The target is the EXLDI protein from Streptococcus.

Target sequence: MTYEEIKLRLLEDGIRSYKIFQGIKIYSHTVKTEDEQKQISKRVYLTKKQHYVYYERTDPNWYYWNKDRENANFDPSDINENTLFEVANDLESLTKYLGKDIIHRLAEKVKHGEVTEYLDI

Starting binder sequence: GNNLESELKVKVPFDPEDAEKDAPQAILNVKRRFKGLTNQDFLEIMGGYLKMVDKGKSSVTVNVGDYTVTLVVKRNSKGKITELKITVKRR

This is the structural model for those sequences.
Amino acid sequence: MTYEEIKLRLLEDGIRSYKIFQGIKIYSHTVKTEDEQKQISKRVYLTKKQHYVYYERTDPNWYYWNKDRENANFDPSDINENTLFEVANDLESLTKYLGKDIIHRLAEKVKHGEVTEYLDI
Amino acid sequence: GNNLESELKVKVPFDPEDAEKDAPQAILNVKRRFKGLTNQDFLEIMGGYLKMVDKGKSSVTVNVGDYTVTLVVKRNSKGKITELKITVKRR
Repeated sequence: MTYEEIKLRLLEDGIRSYKIFQGIKIYSHTVKTEDEQKQISKRVYLTKKQHYVYYERTDPNWYYWNKDRENANFDPSDINENTLFEVANDLESLTKYLGKDIIHRLAEKVKHGEVTEYLDI
Repeated sequence: GNNLESELKVKVPFDPEDAEKDAPQAILNVKRRFKGLTNQDFLEIMGGYLKMVDKGKSSVTVNVGDYTVTLVVKRNSKGKITELKITVKRR
């Protein structure tokens, strides 16, 4: 695995911006909200400077909204889109987003060198 | 029709990881430029897009209101969408 330029789009308080860094994606998963109206995509990156980035984006589940085409009051602007972005020094700080089991698996992968490591020499 | 909105071609490149989520927004942005397209017309166009993606196709044409909407995607060697071209023509 090699570090790549990662560009993440953020939407915060209606303002779009980008975060750019050198990183390796170590986790990616998409879930649906309980009402199935939205998709939540969750990613974790290991940065070249050996930090962790949690990135989450919430988008409409267009399969749900397209299924209910007869909804006369549908307005796409009423569907919230959102992002979360956090830089952490350790994976344990991300437990609040992913839960203990996922974070433990990620920590084991990093410890056993299944991701790229750089020596400070 | 007789204005700049009687035919529109928009080409939108995507980061492959975000294309599934960013392409619908591009379609919505184009829909908003045409006063004669309703939110229901948008859902019809989205239905065509989703069906095209599910079938692994590279194009779809959807007729909505007074318009024909054609969506064309490019994919990379891994099959991920990297570009969406949206063409809107008045019928």

Every structure and effect described here is computed: the effects come from a model's reading of the predicted interface, and no experiment has confirmed them.

The first variant joined two swaps in the binder, asparagine 3 to glutamate in helix 1 and glutamine 40 to lysine in helix 3. Asn3 touched nothing on the target, while the side chain of Gln40 hydrogen-bonded to the backbone of the target's Arg69. Applied to this binder, the pair was predicted to be neutral for binding the target, so the starting design remained the baseline, the best design so far. Neither new side chain settled into a steady contact. The hydrogen bond lost at position 40 was apparently worth little, perhaps because it sat at the margin of the interface.

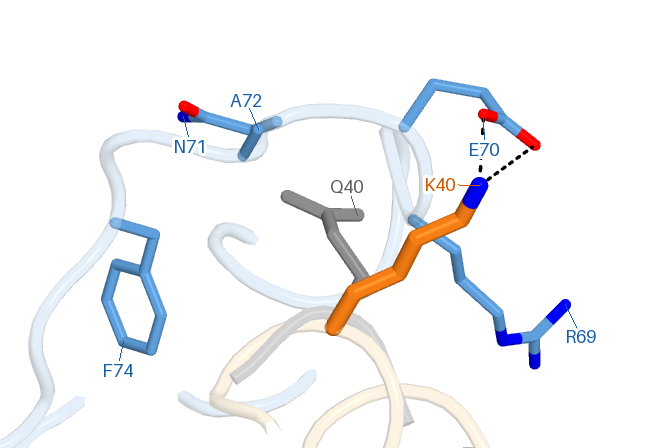
Glutamine 40 to lysine, with the old side chain in gray, the new one in orange and target residues including Arg69, Ala72 and Phe74 in blue. Throughout, dashed lines are the polar contacts of just the one model drawn; the text goes by what most predictions agree on, which may be fewer bonds.

Next came a single swap in helix 2, leucine 28 to phenylalanine. Leu28 lay against the target's Pro76. Leucine 28 to phenylalanine, predicted binding outlook: likely positive, by a clear margin. Phe28 became part of the baseline. It kept the contact with Pro76, and the likely gain is its larger, aromatic surface, which offers more nonpolar area to a nonpolar neighbor.

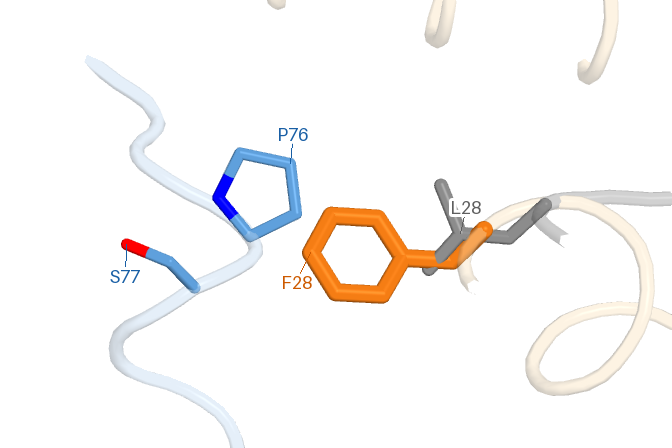
Leucine 28 to phenylalanine, beside the target's Pro76 and Ser77.

The third variant changed aspartate 18 to glutamate, also in helix 2. Asp18 formed salt bridges with two target arginines, Arg43 and Arg57. Taken alone, the glutamate variant was predicted to bind the target less tightly than the baseline, which kept Asp18. Glu18 held both salt bridges, so charge was not the problem. The binder's neighboring Glu17, however, no longer packed against Arg43. The longer side chain may have crowded this patch, where two acids share one arginine.

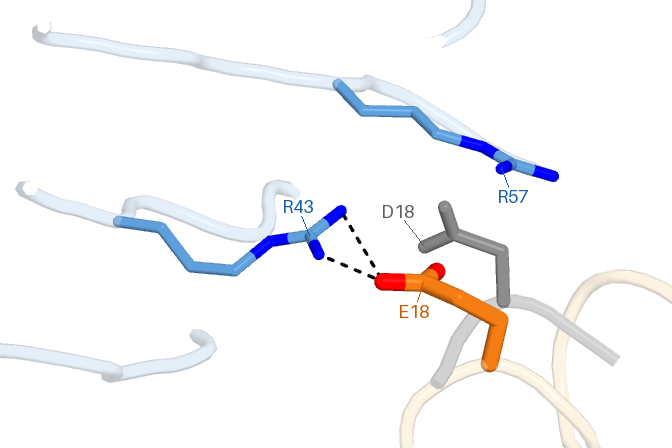
Aspartate 18 to glutamate, facing the target's Arg43 and Arg57.

Two shape changes followed together: glutamate 17 to aspartate in helix 2 and leucine 50 to isoleucine in helix 3. Glu17 made salt bridges with the target's Lys25 and Arg43, and Leu50 packed among Trp62, Tyr63 and Asn66. With both swaps in place, predicted binding to the target got much worse, and neither was kept. Asp17 still paired with Lys25 and gained a hydrogen bond to Tyr45, but it lost Arg43, plausibly because its side chain is shorter. Ile50 kept all of its neighbors, though the binder's Leu43 lost its contact with Trp62. The two effects cannot be separated here.

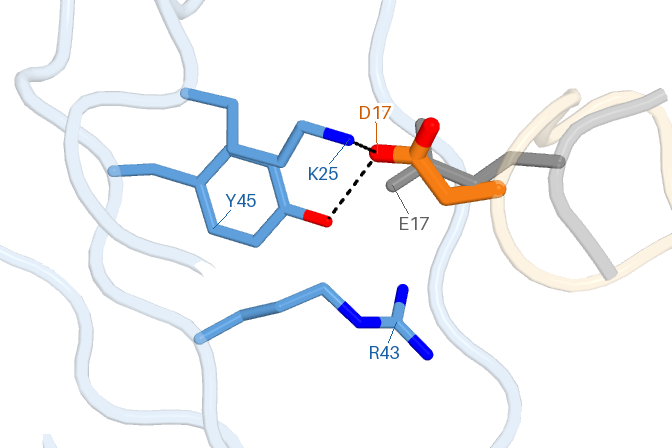
Glutamate 17 to aspartate, near the target's Lys25, Arg43 and Tyr45.

The fifth variant paired lysine 21 to aspartate in helix 2 with methionine 46 to phenylalanine in helix 3. Lys21 packed on the target's Arg57 and Asp59, with Arg43 also close by, and Met46 packed on Trp62. Applied to this binder, the pair was predicted to be detrimental to binding the target, and the baseline stood. Asp21 hydrogen-bonded to Gln39 but now sat near Asp59, a like charge that probably repelled it. Phe46 found no steady partner, and the binder shifted on the target, so the blame cannot be divided.

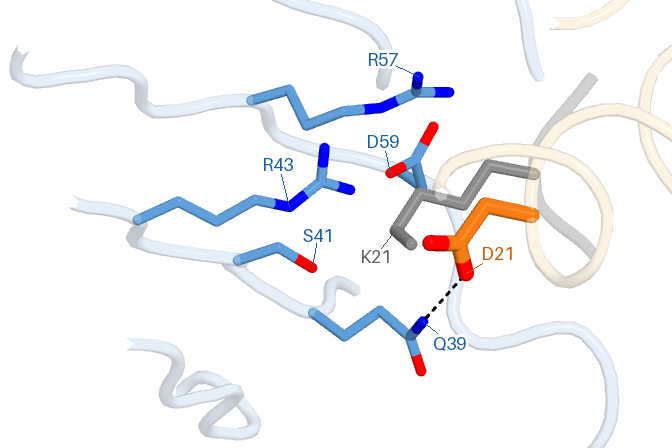
Lysine 21 to aspartate, among the target's Gln39, Ser41, Arg43, Arg57 and Asp59.

Then leucine 50 was tried as phenylalanine. As before, Leu50 sat against the target's Trp62, Tyr63 and Asn66. Leucine 50 to phenylalanine, predicted binding outlook: likely negative, so leucine stayed. Phe50 kept Trp62 and Asn66 but lost Tyr63. The binder's Asp54 also let go of Tyr63, and Leu43 lost Trp62. The bulkier ring probably fitted this spot less well and disturbed the residues around it.

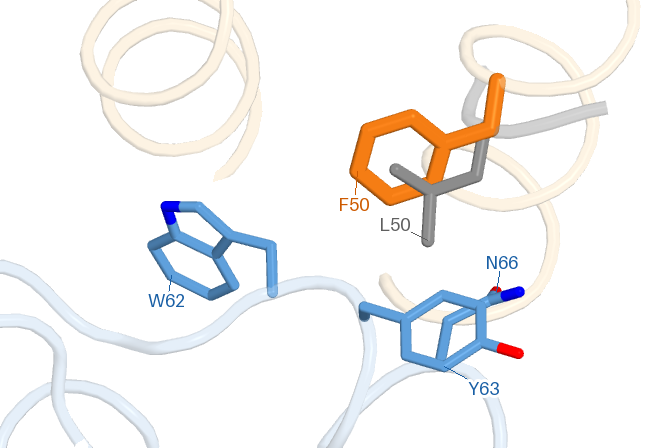
Leucine 50 to phenylalanine, against the target's Trp62, Tyr63 and Asn66.

The seventh variant combined leucine 8 to methionine, in the binder's first strand, with glutamine 25 to asparagine in helix 2. Leu8 touched nothing on the target, and Gln25 had only glancing contact with Arg9, Arg57, Asp59 and Glu81. Taken together, the two swaps were predicted to bind the target more tightly than the baseline, and both were carried forward. Asn25 now hydrogen-bonded to Asp59, Trp62 and Glu81, and Phe28 reached Trp62 as well as Pro76. The shorter amide may simply have suited this polar spot better. Met8 still had no contact, and its share of the gain is unknown.

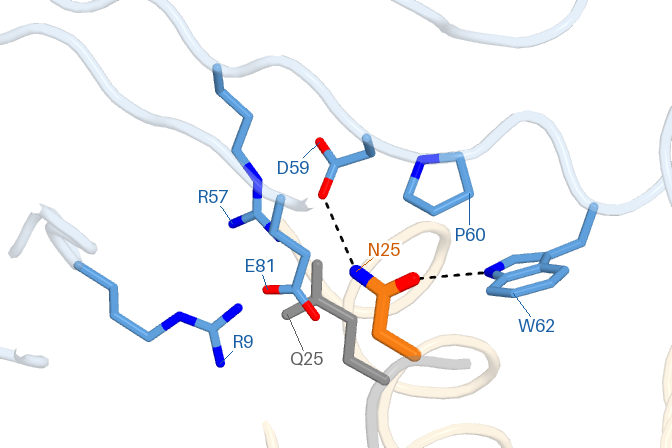
Glutamine 25 to asparagine, with the target's Arg57, Asp59, Trp62 and Glu81 among the residues drawn.

Four swaps came next: lysine 21 to arginine and aspartate 22 to glutamate in helix 2, and methionine 46 to glutamine and leucine 50 to aspartate in helix 3. In the baseline, Lys21 packed on the target's Arg57 and Asp59, Asp22 made salt bridges with Arg9 and Arg57, Met46 lay on Trp62, and Leu50 filled its place by Trp62, Tyr63 and Asn66. With all four in place, predicted binding to the target got far worse, and none was kept. The charged side held up, with Arg21 pairing with Asp59 and Glu22 keeping both arginines. On the other side, Gln46 only grazed Asn66 and Asp50 touched nothing. The likeliest weakness is the loss of nonpolar cover over Trp62, though the binder also shifted and no single swap was isolated.

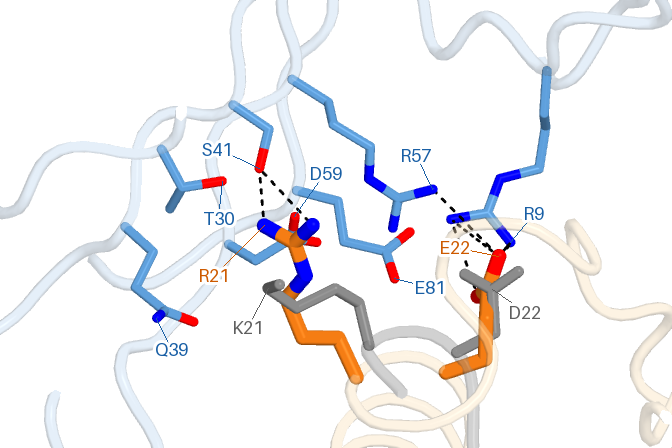
Lysine 21 to arginine and aspartate 22 to glutamate, near target residues including Arg9, Ser41, Arg57 and Asp59.

Another fourfold variant changed proline 24 to glutamine in helix 2, and phenylalanine 42 to leucine, methionine 46 to lysine and leucine 50 to glutamine in helix 3. All four original residues packed on the target's Trp62, Phe42 also touched Phe74, and Leu50 also touched Tyr63 and Asn66. Applied to this binder, the set was predicted to be severely detrimental to binding the target, and the baseline was unchanged. Gln24 stayed on Trp62, but Leu42, Lys46 and Gln50 all lost the target, and the binder moved. Polar side chains are probably poor substitutes beside an exposed tryptophan, although the set was judged only as a whole.

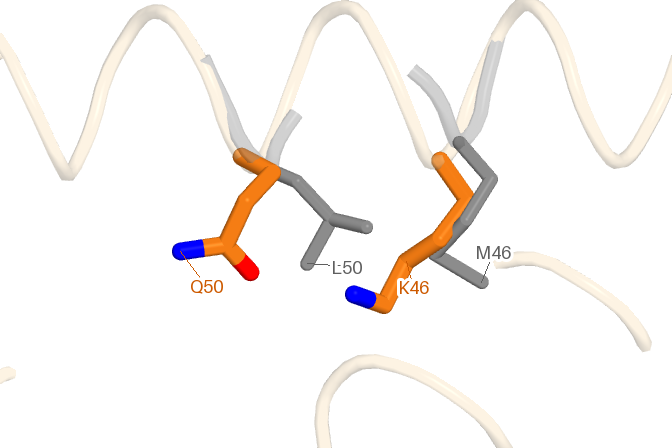
Leucine 50 to glutamine and methionine 46 to lysine, with the old binder laid onto the new pose and no target residue close enough to be drawn.

One of those four, phenylalanine 42 to leucine, was then tested by itself. Phe42 packed on the target's Trp62 and Phe74. Phenylalanine 42 to leucine, predicted binding outlook: likely neutral, and Phe42 was retained. Leu42 touched neither aromatic residue, and the binder's Asn39 lost its hydrogen bonds to the backbone of Ala72 and Phe74 while gaining contact with Pro76. The contacts alone would have suggested a loss, and they do not explain why none was predicted. The result does make Leu42 an unlikely main cause of the previous variant's collapse.

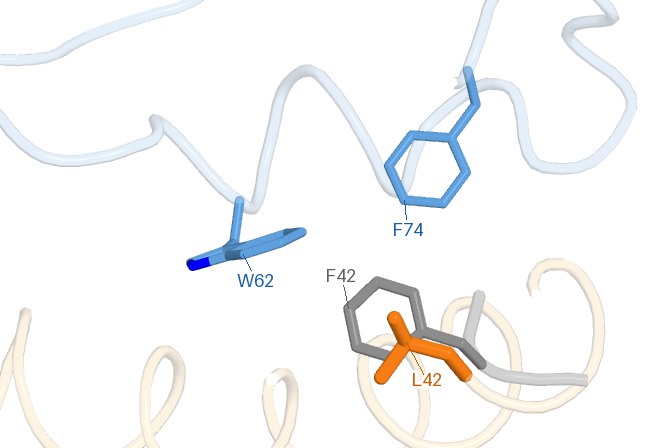
Phenylalanine 42 to leucine, beside the target's Trp62 and Phe74.

The next variant replaced aspartate 22 with leucine and asparagine 25 with histidine, both in helix 2. Asp22 formed salt bridges with the target's Arg9 and Arg57, and Asn25 hydrogen-bonded to Asp59, Trp62 and Glu81. Taken together, the swaps were predicted to bind the target less tightly than the baseline, which kept both residues. Leu22 made no steady contact. His25 kept Glu81 and packed on Ile79, but lost Asp59 and Trp62. An uncharged side chain cannot replace an acid between two arginines, which probably accounts for part of the loss; the share due to His25 is unclear.

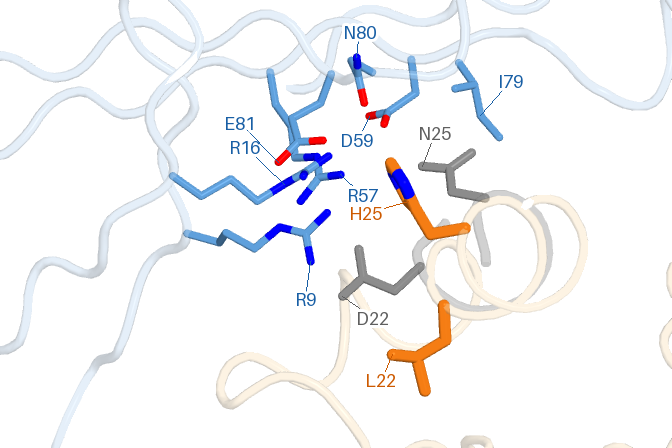
Asparagine 25 to histidine and aspartate 22 to leucine, near target residues including Arg9, Arg57, Asp59 and Glu81.

Four more swaps were then combined: lysine 21 to glutamate, proline 24 to glycine and phenylalanine 28 back to leucine in helix 2, and leucine 43 to arginine in helix 3. Lys21 packed on the target's Arg57 and Asp59, Pro24 on Trp62, Phe28 on Trp62, Pro76 and Ile79, and Leu43 on Ala72 and Phe74. With all four made, predicted binding to the target got far worse, and all were dropped. Glu21 sat close to Asp59, Gly24 scarcely reached Trp62, and Leu28 kept only Pro76. Arg43 still packed on Phe74. Lost nonpolar contact and a repulsive acid are both plausible causes, but their shares cannot be told apart.

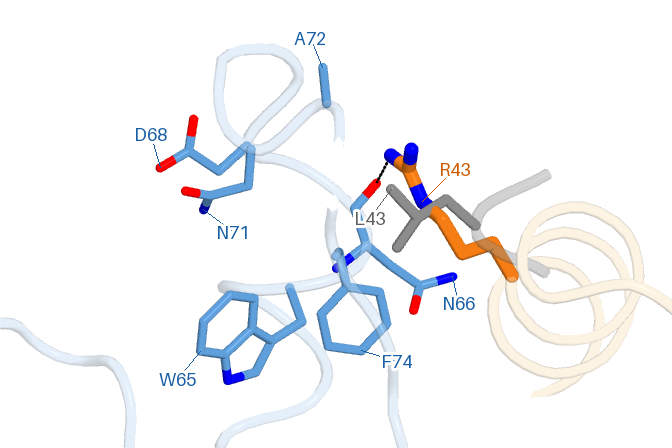
Leucine 43 to arginine, near target residues including Trp65, Asn66, Ala72 and Phe74.

A smaller pair followed in helix 2, lysine 21 to arginine with aspartate 22 to alanine. Lys21 lay against the target's Arg57 and Asp59, and Asp22 bridged Arg9 and Arg57. Applied to this binder, the pair was predicted to be strongly detrimental to binding the target, leaving the baseline in place. Arg21 formed a salt bridge with Asp59, but Ala22 touched nothing, and Asn25 lost its hydrogen bonds to Asp59 and Trp62 as the binder shifted. Removing the acid that faced two arginines is the likelier fault, though Arg21 was never tested alone.

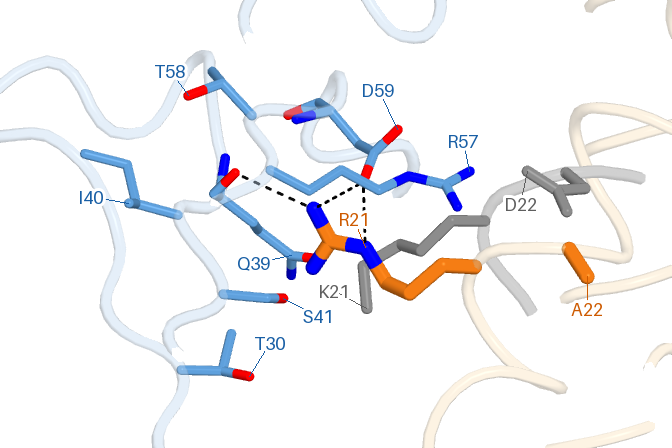
Lysine 21 to arginine and aspartate 22 to alanine, near target residues including Ser41, Arg57 and Asp59.

Position 22 was then changed alone, aspartate to tyrosine. Asp22 still held its salt bridges with the target's Arg9 and Arg57. Aspartate 22 to tyrosine, predicted binding outlook: likely negative, and heavily so; Asp22 stayed. Tyr22 packed on Arg9 and hydrogen-bonded to Arg57, so it did not lose touch with either arginine. What it lacked was negative charge, the probable reason for the drop. Nearby, Asn25 also lost Asp59 and Trp62.

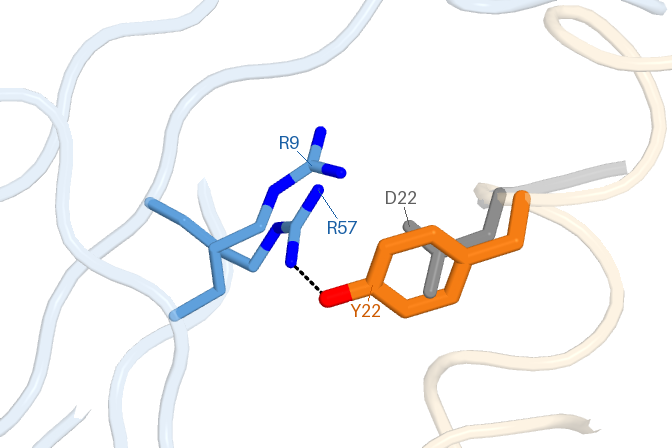
Aspartate 22 to tyrosine, facing the target's Arg9 and Arg57.

The next variant made four swaps: glutamate 17 to tryptophan, aspartate 18 to glutamine and proline 24 to tryptophan in helix 2, and asparagine 39 to tyrosine in helix 3. Glu17 paired with the target's Lys25 and Arg43, Asp18 with Arg43 and Arg57, Pro24 lay on Trp62, and Asn39 met Ala72 and Phe74. Taken together, the swaps were predicted to bind the target far less tightly than the baseline, and none was adopted. The model could not place this binder reliably, so there are no new contacts to interpret. Losing two acids opposite basic residues may have contributed.

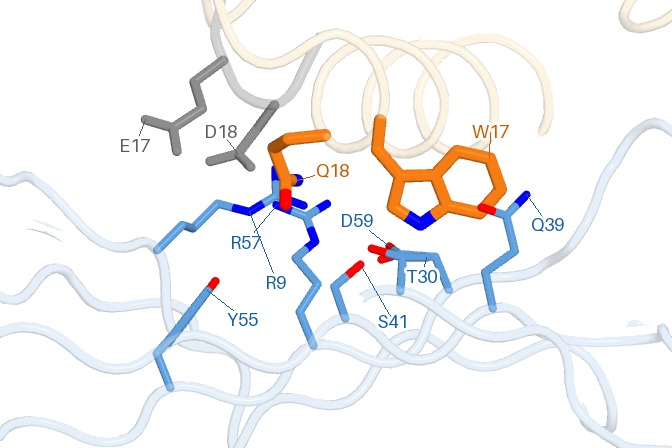
Glutamate 17 to tryptophan and aspartate 18 to glutamine, laid onto the earlier design's pose near target residues including Arg9, Ser41, Arg57 and Asp59.

A further four swaps were spread more widely: asparagine 29 to aspartate in helix 2, asparagine 39 to aspartate and glutamine 40 to leucine in helix 3, and serine 77 to alanine in a loop. Asn29 and Ser77 had no steady contact, Asn39 hydrogen-bonded to the backbone of the target's Ala72 and Phe74, and Gln40 packed on Ala72. With these four in place, predicted binding to the target got better, and all were carried forward. Asp29 formed a salt bridge with Arg16, a plausible source of gain despite Glu81 nearby. Asp39 packed on Phe74 and Pro76, Leu40 only brushed Arg69, and Ala77 touched nothing. No swap was separated from the others.

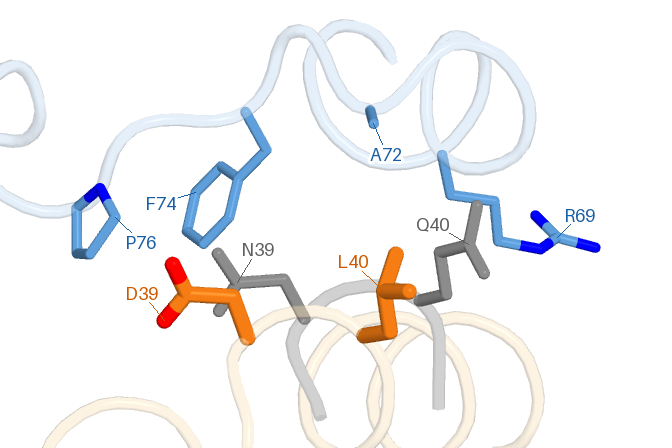
Asparagine 39 to aspartate and glutamine 40 to leucine, near the target's Arg69, Ala72, Phe74 and Pro76.

On this new baseline, lysine 21 was changed to phenylalanine together with asparagine 76 to aspartate in a loop. Lys21 hydrogen-bonded to the target's Ser41 and packed on Arg57 and Asp59, while Asn76 touched nothing. Applied to this binder, the pair was predicted to be markedly detrimental to binding the target, and the baseline held. Phe21 packed on Gln39, Ser41 and Asp59 but could not offer a positive charge to Asp59, a likely cost. Asp76 made no contact.

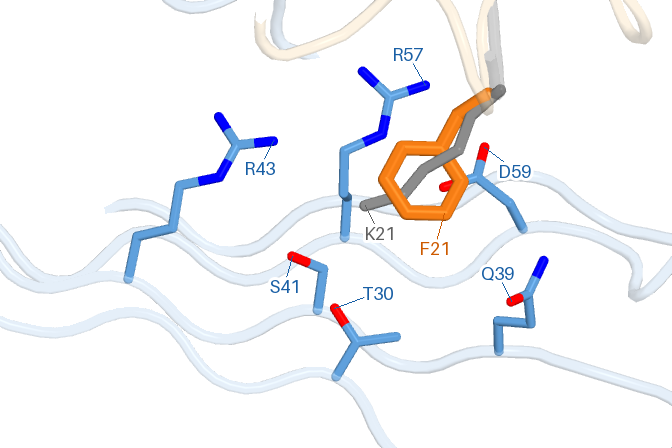
Lysine 21 to phenylalanine in the paired variant, among the target's Gln39, Ser41, Arg43, Arg57 and Asp59.

Finally, lysine 21 to phenylalanine was made without the loop change. Lys21 had the same neighbors: Ser41, Arg57 and Asp59, with Arg43 close by. Lysine 21 to phenylalanine, predicted binding outlook: likely negative, plainly but less severely than for the pair. Lys21 therefore stayed. Phe21 packed on Gln39, Arg57 and Asp59, again without the hydrogen bond or the charge, which fits a polar site poorly. The extra loss in the pair points to Asp76, though its lack of contacts leaves the cause unexplained.

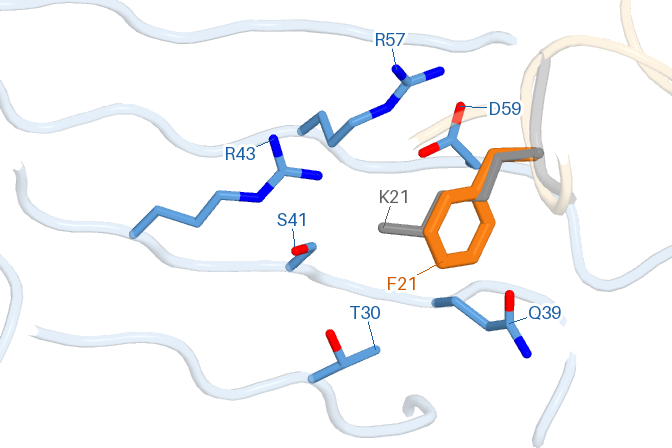
Lysine 21 to phenylalanine as a single swap, among the target's Gln39, Ser41, Arg43, Arg57 and Asp59.

The overall best was thus the baseline from before the two phenylalanine 21 variants. It carried Met8, Asn25, Phe28, Asp29, Asp39, Leu40 and Ala77, and was predicted to bind far better than the starting design.

Final binder sequence: GNNLESEMKVKVPFDPEDAEKDAPNAIFDVKRRFKGLTDLDFLEIMGGYLKMVDKGKSSVTVNVGDYTVTLVVKRNAKGKITELKITVKRR

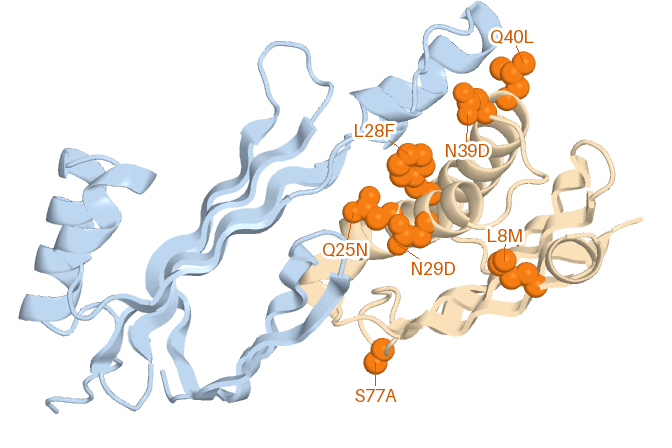
The whole final complex, with the target in pale blue, the binder in pale orange and the side chains that differ from the start as orange spheres.

The predictions favor a binder with two distinct faces. Helix 2 supplies the charged one. Acids at positions 17, 18 and 22 answer the target's Lys25, Arg43, Arg57 and Arg9. Aspartate is the safest choice at 22, where leucine, alanine and tyrosine all accompanied losses and tyrosine did so alone; at 18, even the longer glutamate was predicted to be worse. Position 21 favors lysine, near Ser41 and Asp59. Phenylalanine lost ground there by itself, and the acids and arginine appeared only in losing combinations. Asparagine at 25 suits the polar spot by Asp59, Trp62 and Glu81, and aspartate at 29 can pair with Arg16, although both arrived alongside other swaps.

The second face is nonpolar and gathers around Trp62, Phe74 and Pro76. Phenylalanine at 28 has the clearest support. Leucine at 50 is favored over phenylalanine, and isoleucine, aspartate and glutamine there came only with losses. Proline 24, leucine 43 and methionine 46 are best kept, with less certainty, since their replacements were always tested in company. Position 42 is more forgiving, as leucine was predicted to do as well as phenylalanine. Position 40 also tolerates change.

What to avoid, on these predictions, is removing the acids that face the arginines, placing an acid beside Asp59, or putting polar or charged side chains where the helices cover Trp62. A retained contact is no guarantee: several variants kept their neighbors and were still predicted to bind less well, so size and fit deserve as much care as charge.